# Side-chain replacements in a nanobody against a SpoVG family protein

The target, a SpoVG family protein: MSIECIKFQSVNKGTFIGYADFYIPKTGLEIYGCQLFQKDGKRWINMPAREYAGEQGEKKYAPHLRYRDPAHKELFNEYALKAIDKKCAELASQSATKPPMEEVPF

The starting nanobody, numbered sequentially like the target: QVQLVESGGGLVQAGGSLRLSCAASGSISGIRVMGWYRQAPGKQRELVAAISIGGETFYADSVKGRFTISRDNAKNTVYLQMNSLKPGDTAVYYCNLFFLRNNKPLNYWGQGTQVTVSS

Predicted complex (target, then binder):
Amino acid sequence: MSIECIKFQSVNKGTFIGYADFYIPKTGLEIYGCQLFQKDGKRWINMPAREYAGEQGEKKYAPHLRYRDPAHKELFNEYALKAIDKKCAELASQSATKPPMEEVPF
Amino acid sequence: QVQLVESGGGLVQAGGSLRLSCAASGSISGIRVMGWYRQAPGKQRELVAAISIGGETFYADSVKGRFTISRDNAKNTVYLQMNSLKPGDTAVYYCNLFFLRNNKPLNYWGQGTQVTVSS
């Protein structure tokens, strides 16, 4: 089972690291707007969600997607995190291996 | 800003081993990749090994099985264990830190450390 990261968009606000879009080949499903969090050395993925106000005016979120079985949620998180890491390594390689050298006159 | 301090290079005989270290200082958060690149005289800089924040490792084919990249998250340090060194591994080795800020790729580079493998 594989999950591919289509796009990662950095935010870097507190524990909220950014948005990730995924493709799941086995299902043919693309999921946009998953959220990556990191705190105390732990990382996790939340499904895309709708924001709404709680009874005391606090921000709350209702996910558009969820896994019924918690074990499937854990597997998704594991593979999604690996997919993000692979995507970021690809971006790093592309950025690092072609630095602007001294410009060549044309 | 981030500063990268490399150490561990030097002269070694073919078949020998070296361990490179790269300590990162400064505030590092979010998605990042650390790794090692090398540049021999007259050649382009090339990837040697990289490690993601999640611990996924990536190696150039020419070093697989001989080099091992690892990470000490508590010390914010990345290591490259280089075994079975060959004269073709002679190069300046650069530590690299990649991360995204406002969706822009940013790269930080160390000063480089010379590795010389004699036959």

All structures and binding outcomes here were computed, and none was measured.

## Step 1: phenylalanine 98 to valine

The valine variant's predicted engagement with the target faded sharply. In the binder's CDR3 loop, Phe98 had rested against Leu91, Ala92 and Ser95 on a target helix. Valine, probably too short to cover that patch, left the model without a reliable binding position.

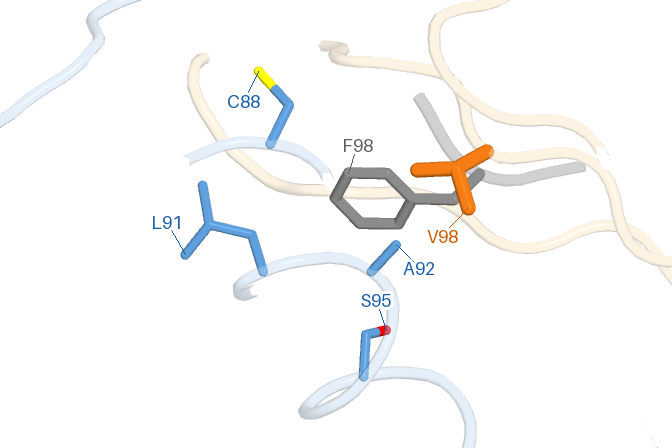
Phenylalanine 98 to valine, overlaid on the earlier pose near target Leu91, Ala92 and Ser95, with the old side chain gray, the new one orange and target residues blue. Here and below, any dashes link polar atoms that lie close in one sampled model; the description keeps to bonds found in a majority of the models.

## Step 2: proline 105 to tyrosine

Relative to the starting design, predicted binding deteriorated badly. Pro105, in CDR3, had only grazed the target's Ser95, and the variant could not be placed confidently. So light a contact explains little, but proline restricts the backbone and may have held the loop in shape.

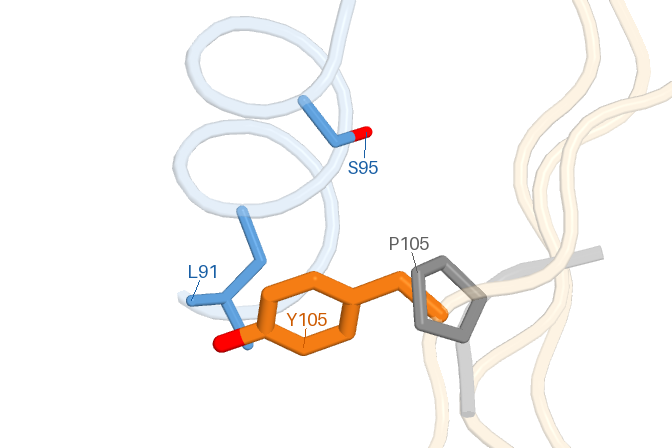
Proline 105 to tyrosine, beside target Leu91 and Ser95.

## Step 3: glycine 54 to glutamate

This replacement made the modelled interaction much weaker, with no dependable pose. Gly54, in CDR2, had lain at the edge of contact with the target's Arg43 and Asp85. Glutamate may have crowded that space, repelled Asp85 or strained a turn suited to glycine.

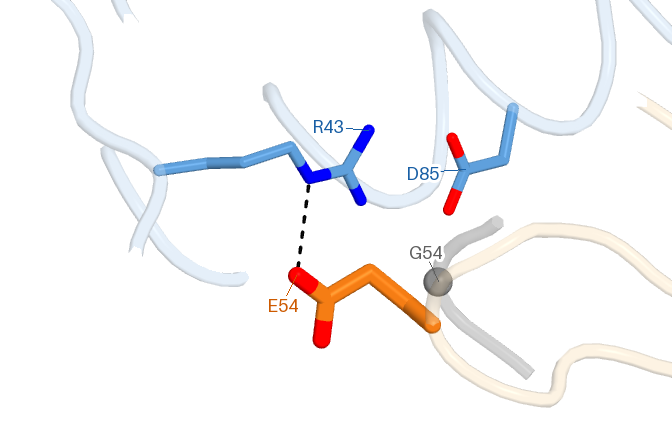
Glycine 54 to glutamate, near target Arg43 and Asp85.

## Step 4: isoleucine 31 to leucine

With leucine at this CDR1 position, predicted binding was enhanced. Ile31 had touched the target's Phe8, Ile17, Leu36 and Cys88. Leu31 kept Phe8 and Cys88 but exchanged the others for Ile84, while the binder's Val33 gained contact with target Ala89, and its Phe98 with Cys88.

Leucine is the same size as isoleucine but branches farther from the backbone, which seemingly let the binder settle better against the helix. This became the best design so far.

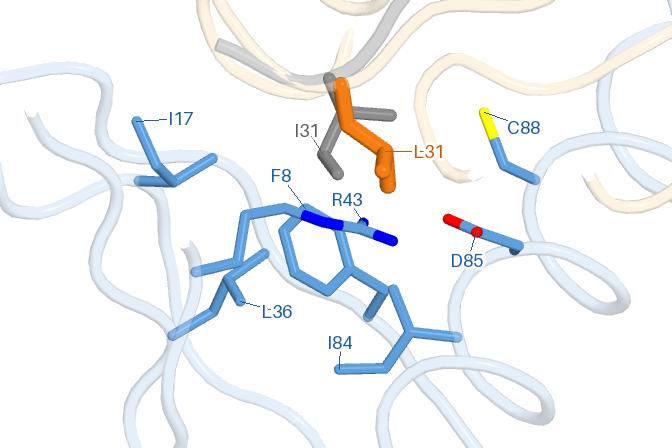
Isoleucine 31 to leucine, among target Phe8, Ile17, Leu36, Ile84 and Cys88.

## Step 5: asparagine 107 to glycine

Computed binding dropped, so Asn107 stayed. This CDR3 residue had hydrogen-bonded to the target's Ser95, whereas glycine merely brushed Val104 and Phe106 in the target's tail. Losing the amide's bond, and perhaps loosening the loop, could account for the decline.

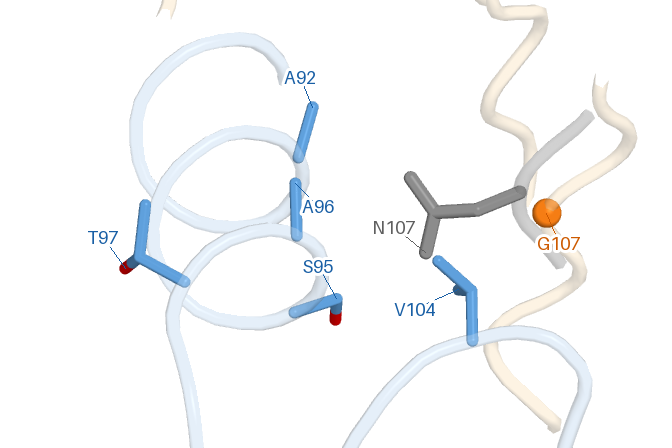
Asparagine 107 to glycine, with target Ser95, Ala96 and Val104.

## Step 6: glutamate 56 to serine

The serine variant's predicted engagement faded, and glutamate was kept. Glu56, in CDR2, had lain against the target's Lys82 and Asp85. Serine hydrogen-bonded to Asp85 but no longer reached Lys82, whose positive charge may favor a long, acidic neighbor. The binder also lost Val33's contact with target Ala89 and a backbone hydrogen bond from Gly54 to Asp85.

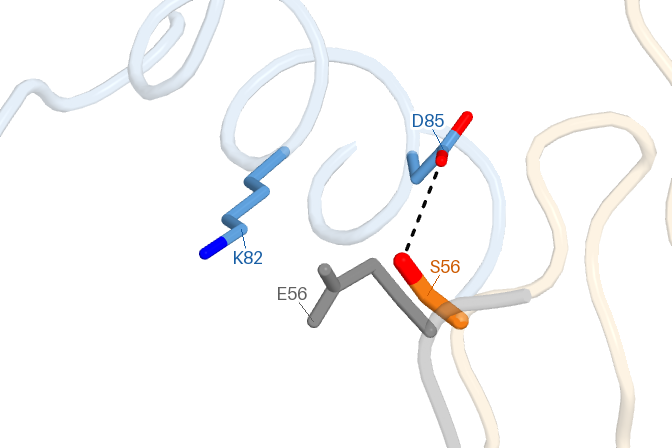
Glutamate 56 to serine, next to target Lys82 and Asp85.

## Step 7: leucine 31 to valine, valine 33 to histidine and proline 105 to isoleucine

Against the best design so far, modelled binding deteriorated severely, and no trustworthy pose emerged. The binder's Leu31 had nestled among target Phe8, Ile84 and Cys88, its Val33 had met Cys88, Ala89 and Ala92, and its Pro105 had skimmed Ser95. A shorter side chain, a bulky polar ring and a freer backbone were all plausible liabilities, but none could be singled out.

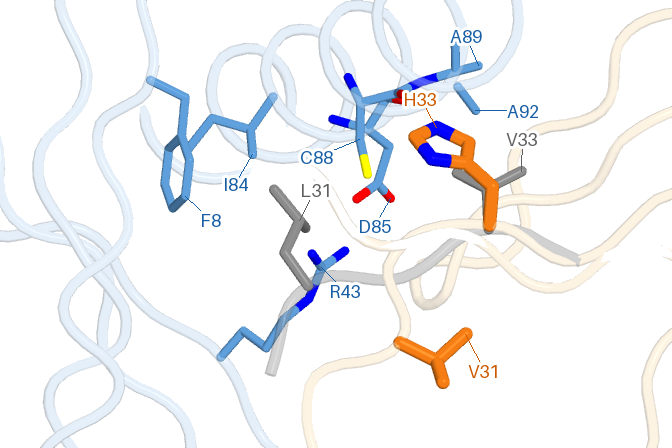
Leucine 31 to valine and valine 33 to histidine, overlaid on the earlier pose near target Phe8, Ile84, Cys88, Ala89 and Ala92.

## Step 8: leucine 100 to histidine

Histidine made the predicted interaction far weaker. Leu100, in CDR3, had leaned on the target's Phe8. His100 preserved a backbone hydrogen bond to target Asn12 and added one to Ser10, but let go of Phe8. The new polar contact was apparently a poor trade for nonpolar packing against that ring.

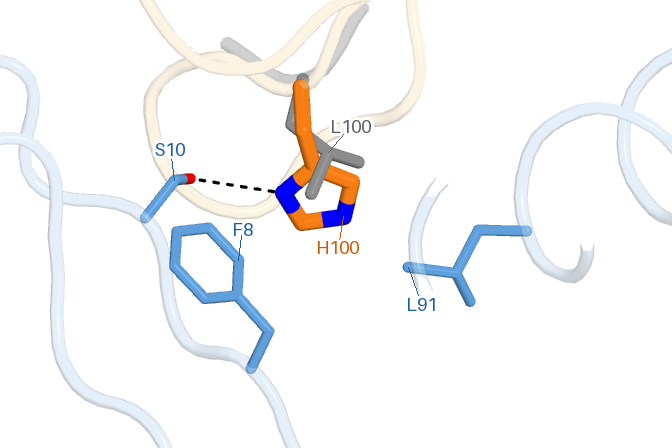
Leucine 100 to histidine, near target Phe8, Ser10 and Leu91.

## Step 9: asparagine 103 to threonine

In the threonine mutant, computed binding was diminished. Asn103, in CDR3, had touched the target's Gln9 and hydrogen-bonded to Ser10 through both backbone and side chain. Threonine retained only the Gln9 contact.

The binder's Leu100 and Asn102 formed new bonds to that target strand, but its Val33, Gly54 and Glu56 lost contacts with the helix. The rearrangement seemingly could not make up for asparagine's fit to Ser10.

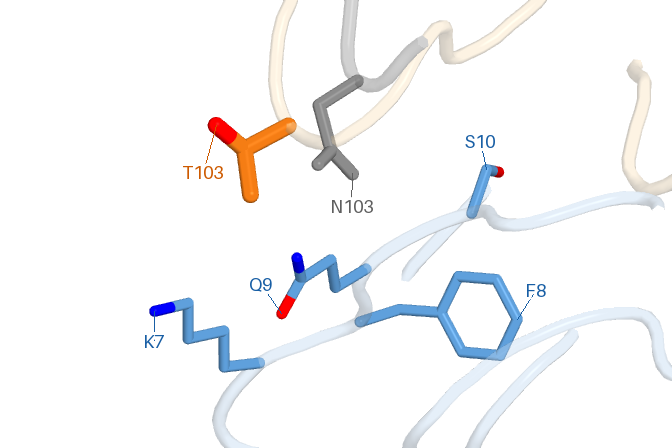
Asparagine 103 to threonine, along target Phe8, Gln9 and Ser10.

## Step 10: phenylalanine 58 to tyrosine

Predicted binding stayed about level, and Phe58 was retained. This CDR2 ring had sat against the target's Lys86 and Ala89. Tyrosine, which adds a hydroxyl, kept only Ala89, suggesting that the Lys86 contact contributed little.

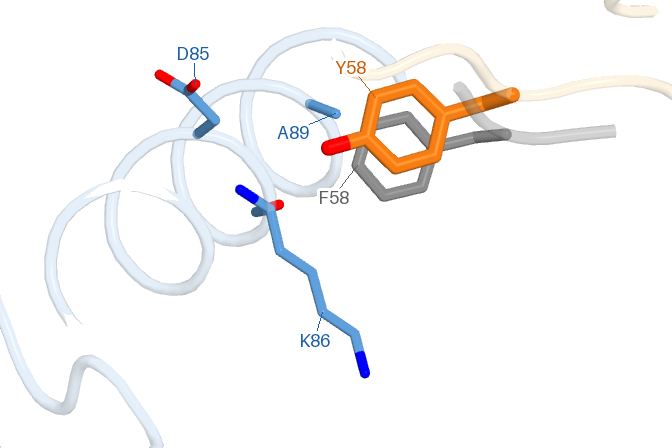
Phenylalanine 58 to tyrosine, beside target Lys86 and Ala89.

## Step 11: valine 33 to threonine

The threonine variant's expected engagement remained roughly steady, so it was not adopted. Val33, in CDR1, had contacted the target's Cys88, Ala89 and Ala92. Threonine held both alanines but lost Cys88, and the binder's Glu56 slipped off target Asp85. Its valine-like shape may explain why the added polarity was tolerated.

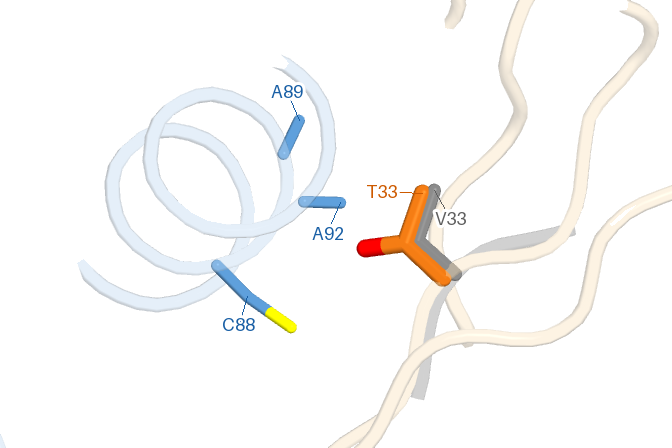
Valine 33 to threonine, facing target Cys88, Ala89 and Ala92.

## Step 12: phenylalanine 98 to leucine

Compared with the best design so far, predicted binding deteriorated steeply. The binder's Phe98 had spanned target Cys88, Leu91, Ala92 and Ser95, and with leucine the model found no convincing pose. Since valine had fared similarly, hydrophobicity alone seemed insufficient, and the broad, flat ring probably mattered.

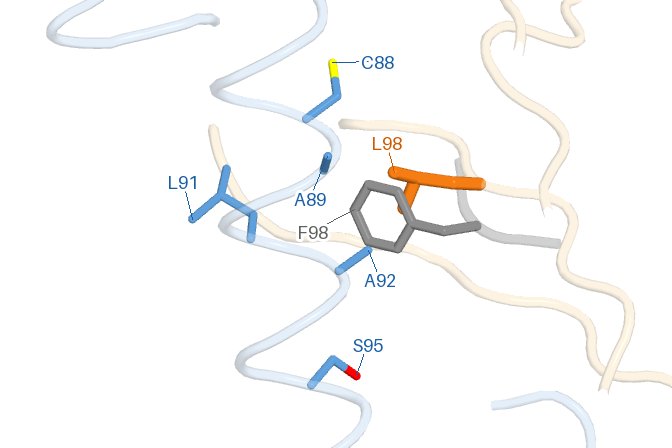
Phenylalanine 98 to leucine, by target Cys88, Leu91, Ala92 and Ser95.

## Step 13: phenylalanine 58 to asparagine

Asparagine made the modelled interaction neither clearly stronger nor weaker, and Phe58 again stayed. The binder's Asn58 gave up target Lys86 and Ala89 without finding a stable partner, so the ring appeared dispensable.

Binder Val33 also lost Ala89, and Gly54 its bond to target Asp85. Those same losses had occurred in steps 6 and 9, and so were unlikely to explain those declines alone.

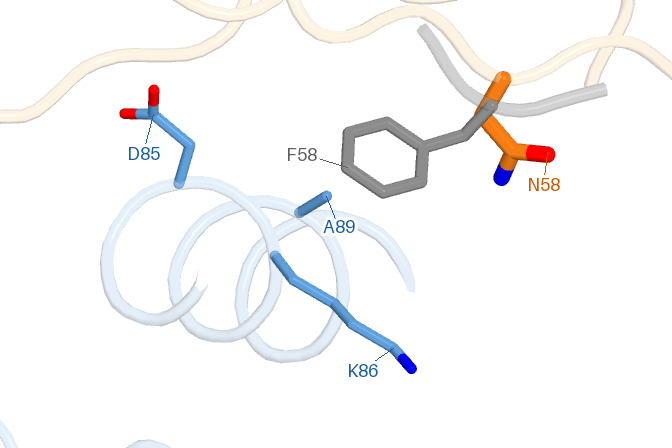
Phenylalanine 58 to asparagine, near target Asp85, Lys86 and Ala89.

## Step 14: serine 52 to tyrosine

With tyrosine here, predicted binding was greatly diminished, and the binder's placement became uncertain. Ser52, in CDR2, had sat close against the target's Asp85 and hydrogen-bonded to it. Tyrosine also has a hydroxyl, but carries it beyond a large ring that probably did not fit.

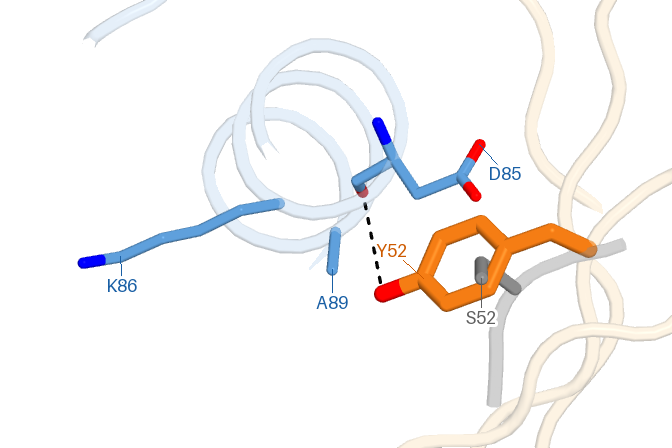
Serine 52 to tyrosine, with target Asp85, Lys86 and Ala89.

## Step 15: asparagine 103 to alanine

Computed binding dropped. Where the binder's Asn103 had touched target Gln9 and hydrogen-bonded to Ser10, alanine made only glancing contact with Ser10. Together with the threonine result, this pointed to the amide's reach and bonding geometry, and asparagine was kept.

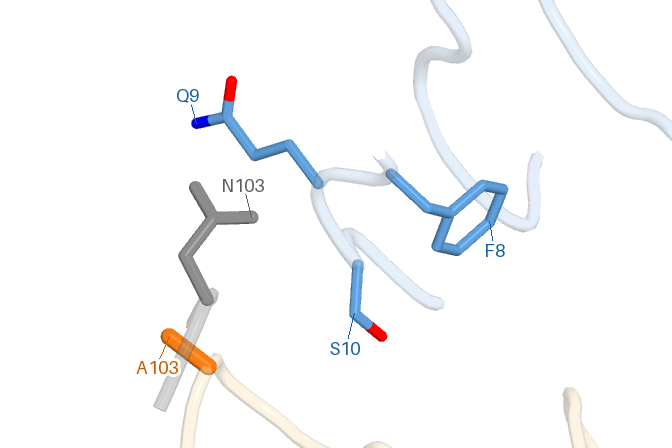
Asparagine 103 to alanine, alongside target Phe8, Gln9 and Ser10.

## Step 16: arginine 32 to asparagine

The asparagine variant's predicted engagement intensified, making it the best design so far. Old and new CDR1 residues alike only just reached the target's Cys88, so contacts did not explain the gain. Removing a long, positively charged side chain may have helped indirectly.

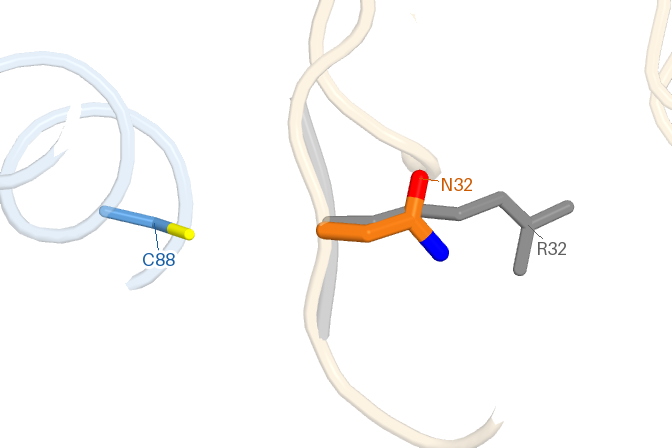
Arginine 32 to asparagine, near target Cys88.

## Step 17: leucine 31 to isoleucine

With the original residue restored alongside Asn32, modelled binding deteriorated. The binder's Ile31 still met target Phe8 and Cys88 but missed Ile84, and its Phe98 lost Cys88. This mirrored step 4 and supported the inference that leucine's shape suited the site. Leu31 remained.

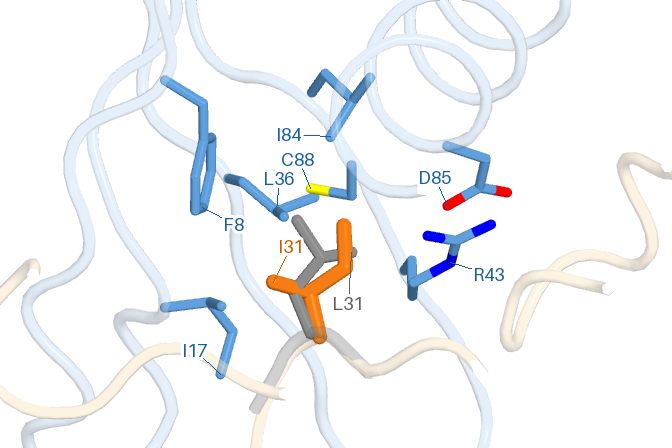
Leucine 31 to isoleucine, among target Phe8, Ile84 and Cys88.

## Step 18: isoleucine 28 to phenylalanine, valine 33 to leucine and leucine 106 to glutamine

Together, these replacements made the predicted interaction stronger than that of the best design so far, and all were carried forward. Binder positions 28, in CDR1, and 106, in CDR3, had no lasting target contact before or after. Leu33 kept target Ala89 but gave up Cys88 and Ala92, while the binder's Phe98 lost Ser95. These changes offered no explanation for the gain, and no single replacement could be credited.

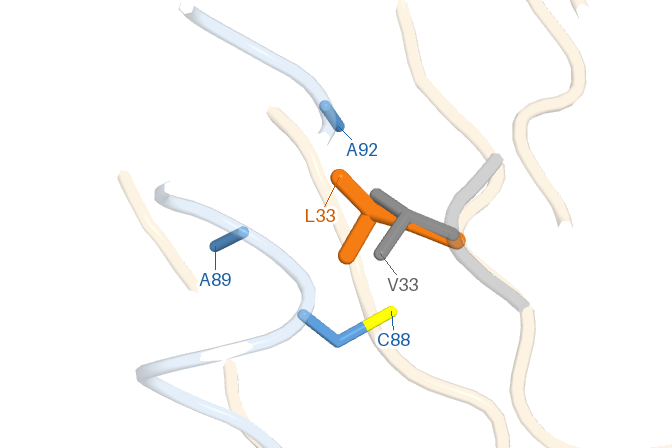
Valine 33 to leucine, facing target Cys88, Ala89 and Ala92.

## The best design overall

Step 18 produced the best design, with a confidently modelled interface and far better predicted binding than the start. It carried the replacements Phe28, Leu31, Asn32, Leu33 and Gln106.

Its sequence: QVQLVESGGGLVQAGGSLRLSCAASGSFSGLNLMGWYRQAPGKQRELVAAISIGGETFYADSVKGRFTISRDNAKNTVYLQMNSLKPGDTAVYYCNLFFLRNNKPQNYWGQGTQVTVSS

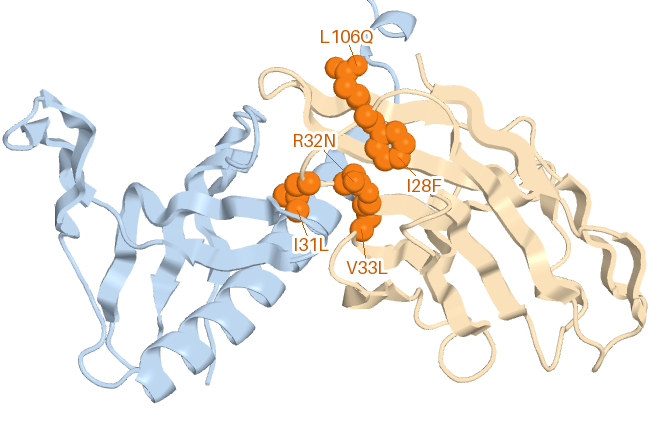
The final complex, with the target pale blue, the binder pale orange and side chains that differ from the start as orange spheres.

## What this target wants from a binder

The predictions favor nonpolar coverage of the target's Phe8 and the helix face running from Ile84 to Ala96. That means leucine at binder position 31, reaching Phe8, Ile84 and Cys88, phenylalanine at 98, over Cys88, Leu91 and Ala92, and leucine at 100, against Phe8. The framework's Tyr37 and Trp109 also met target Ala96, though neither was varied.

Around that core, the predictions favor specific polar partners: the binder's small Ser52 for target Asp85, Glu56 beside Lys82, Asn103 for Ser10 and Asn107 for Ser95. They also favor keeping binder Gly54 and Pro105, and choosing asparagine over arginine at 32. There was more freedom at position 58, and at 33, which accepted threonine and, alongside other replacements, leucine.

The changes to avoid, by these predictions, are smaller aliphatic residues at binder position 98, isoleucine at 31, histidine at 100, tyrosine at 52 or 105, glutamate at 54, and shortening the polar side chains at 56, 103 or 107. An added hydrogen bond did not improve predicted binding when it came at the cost of an existing fit.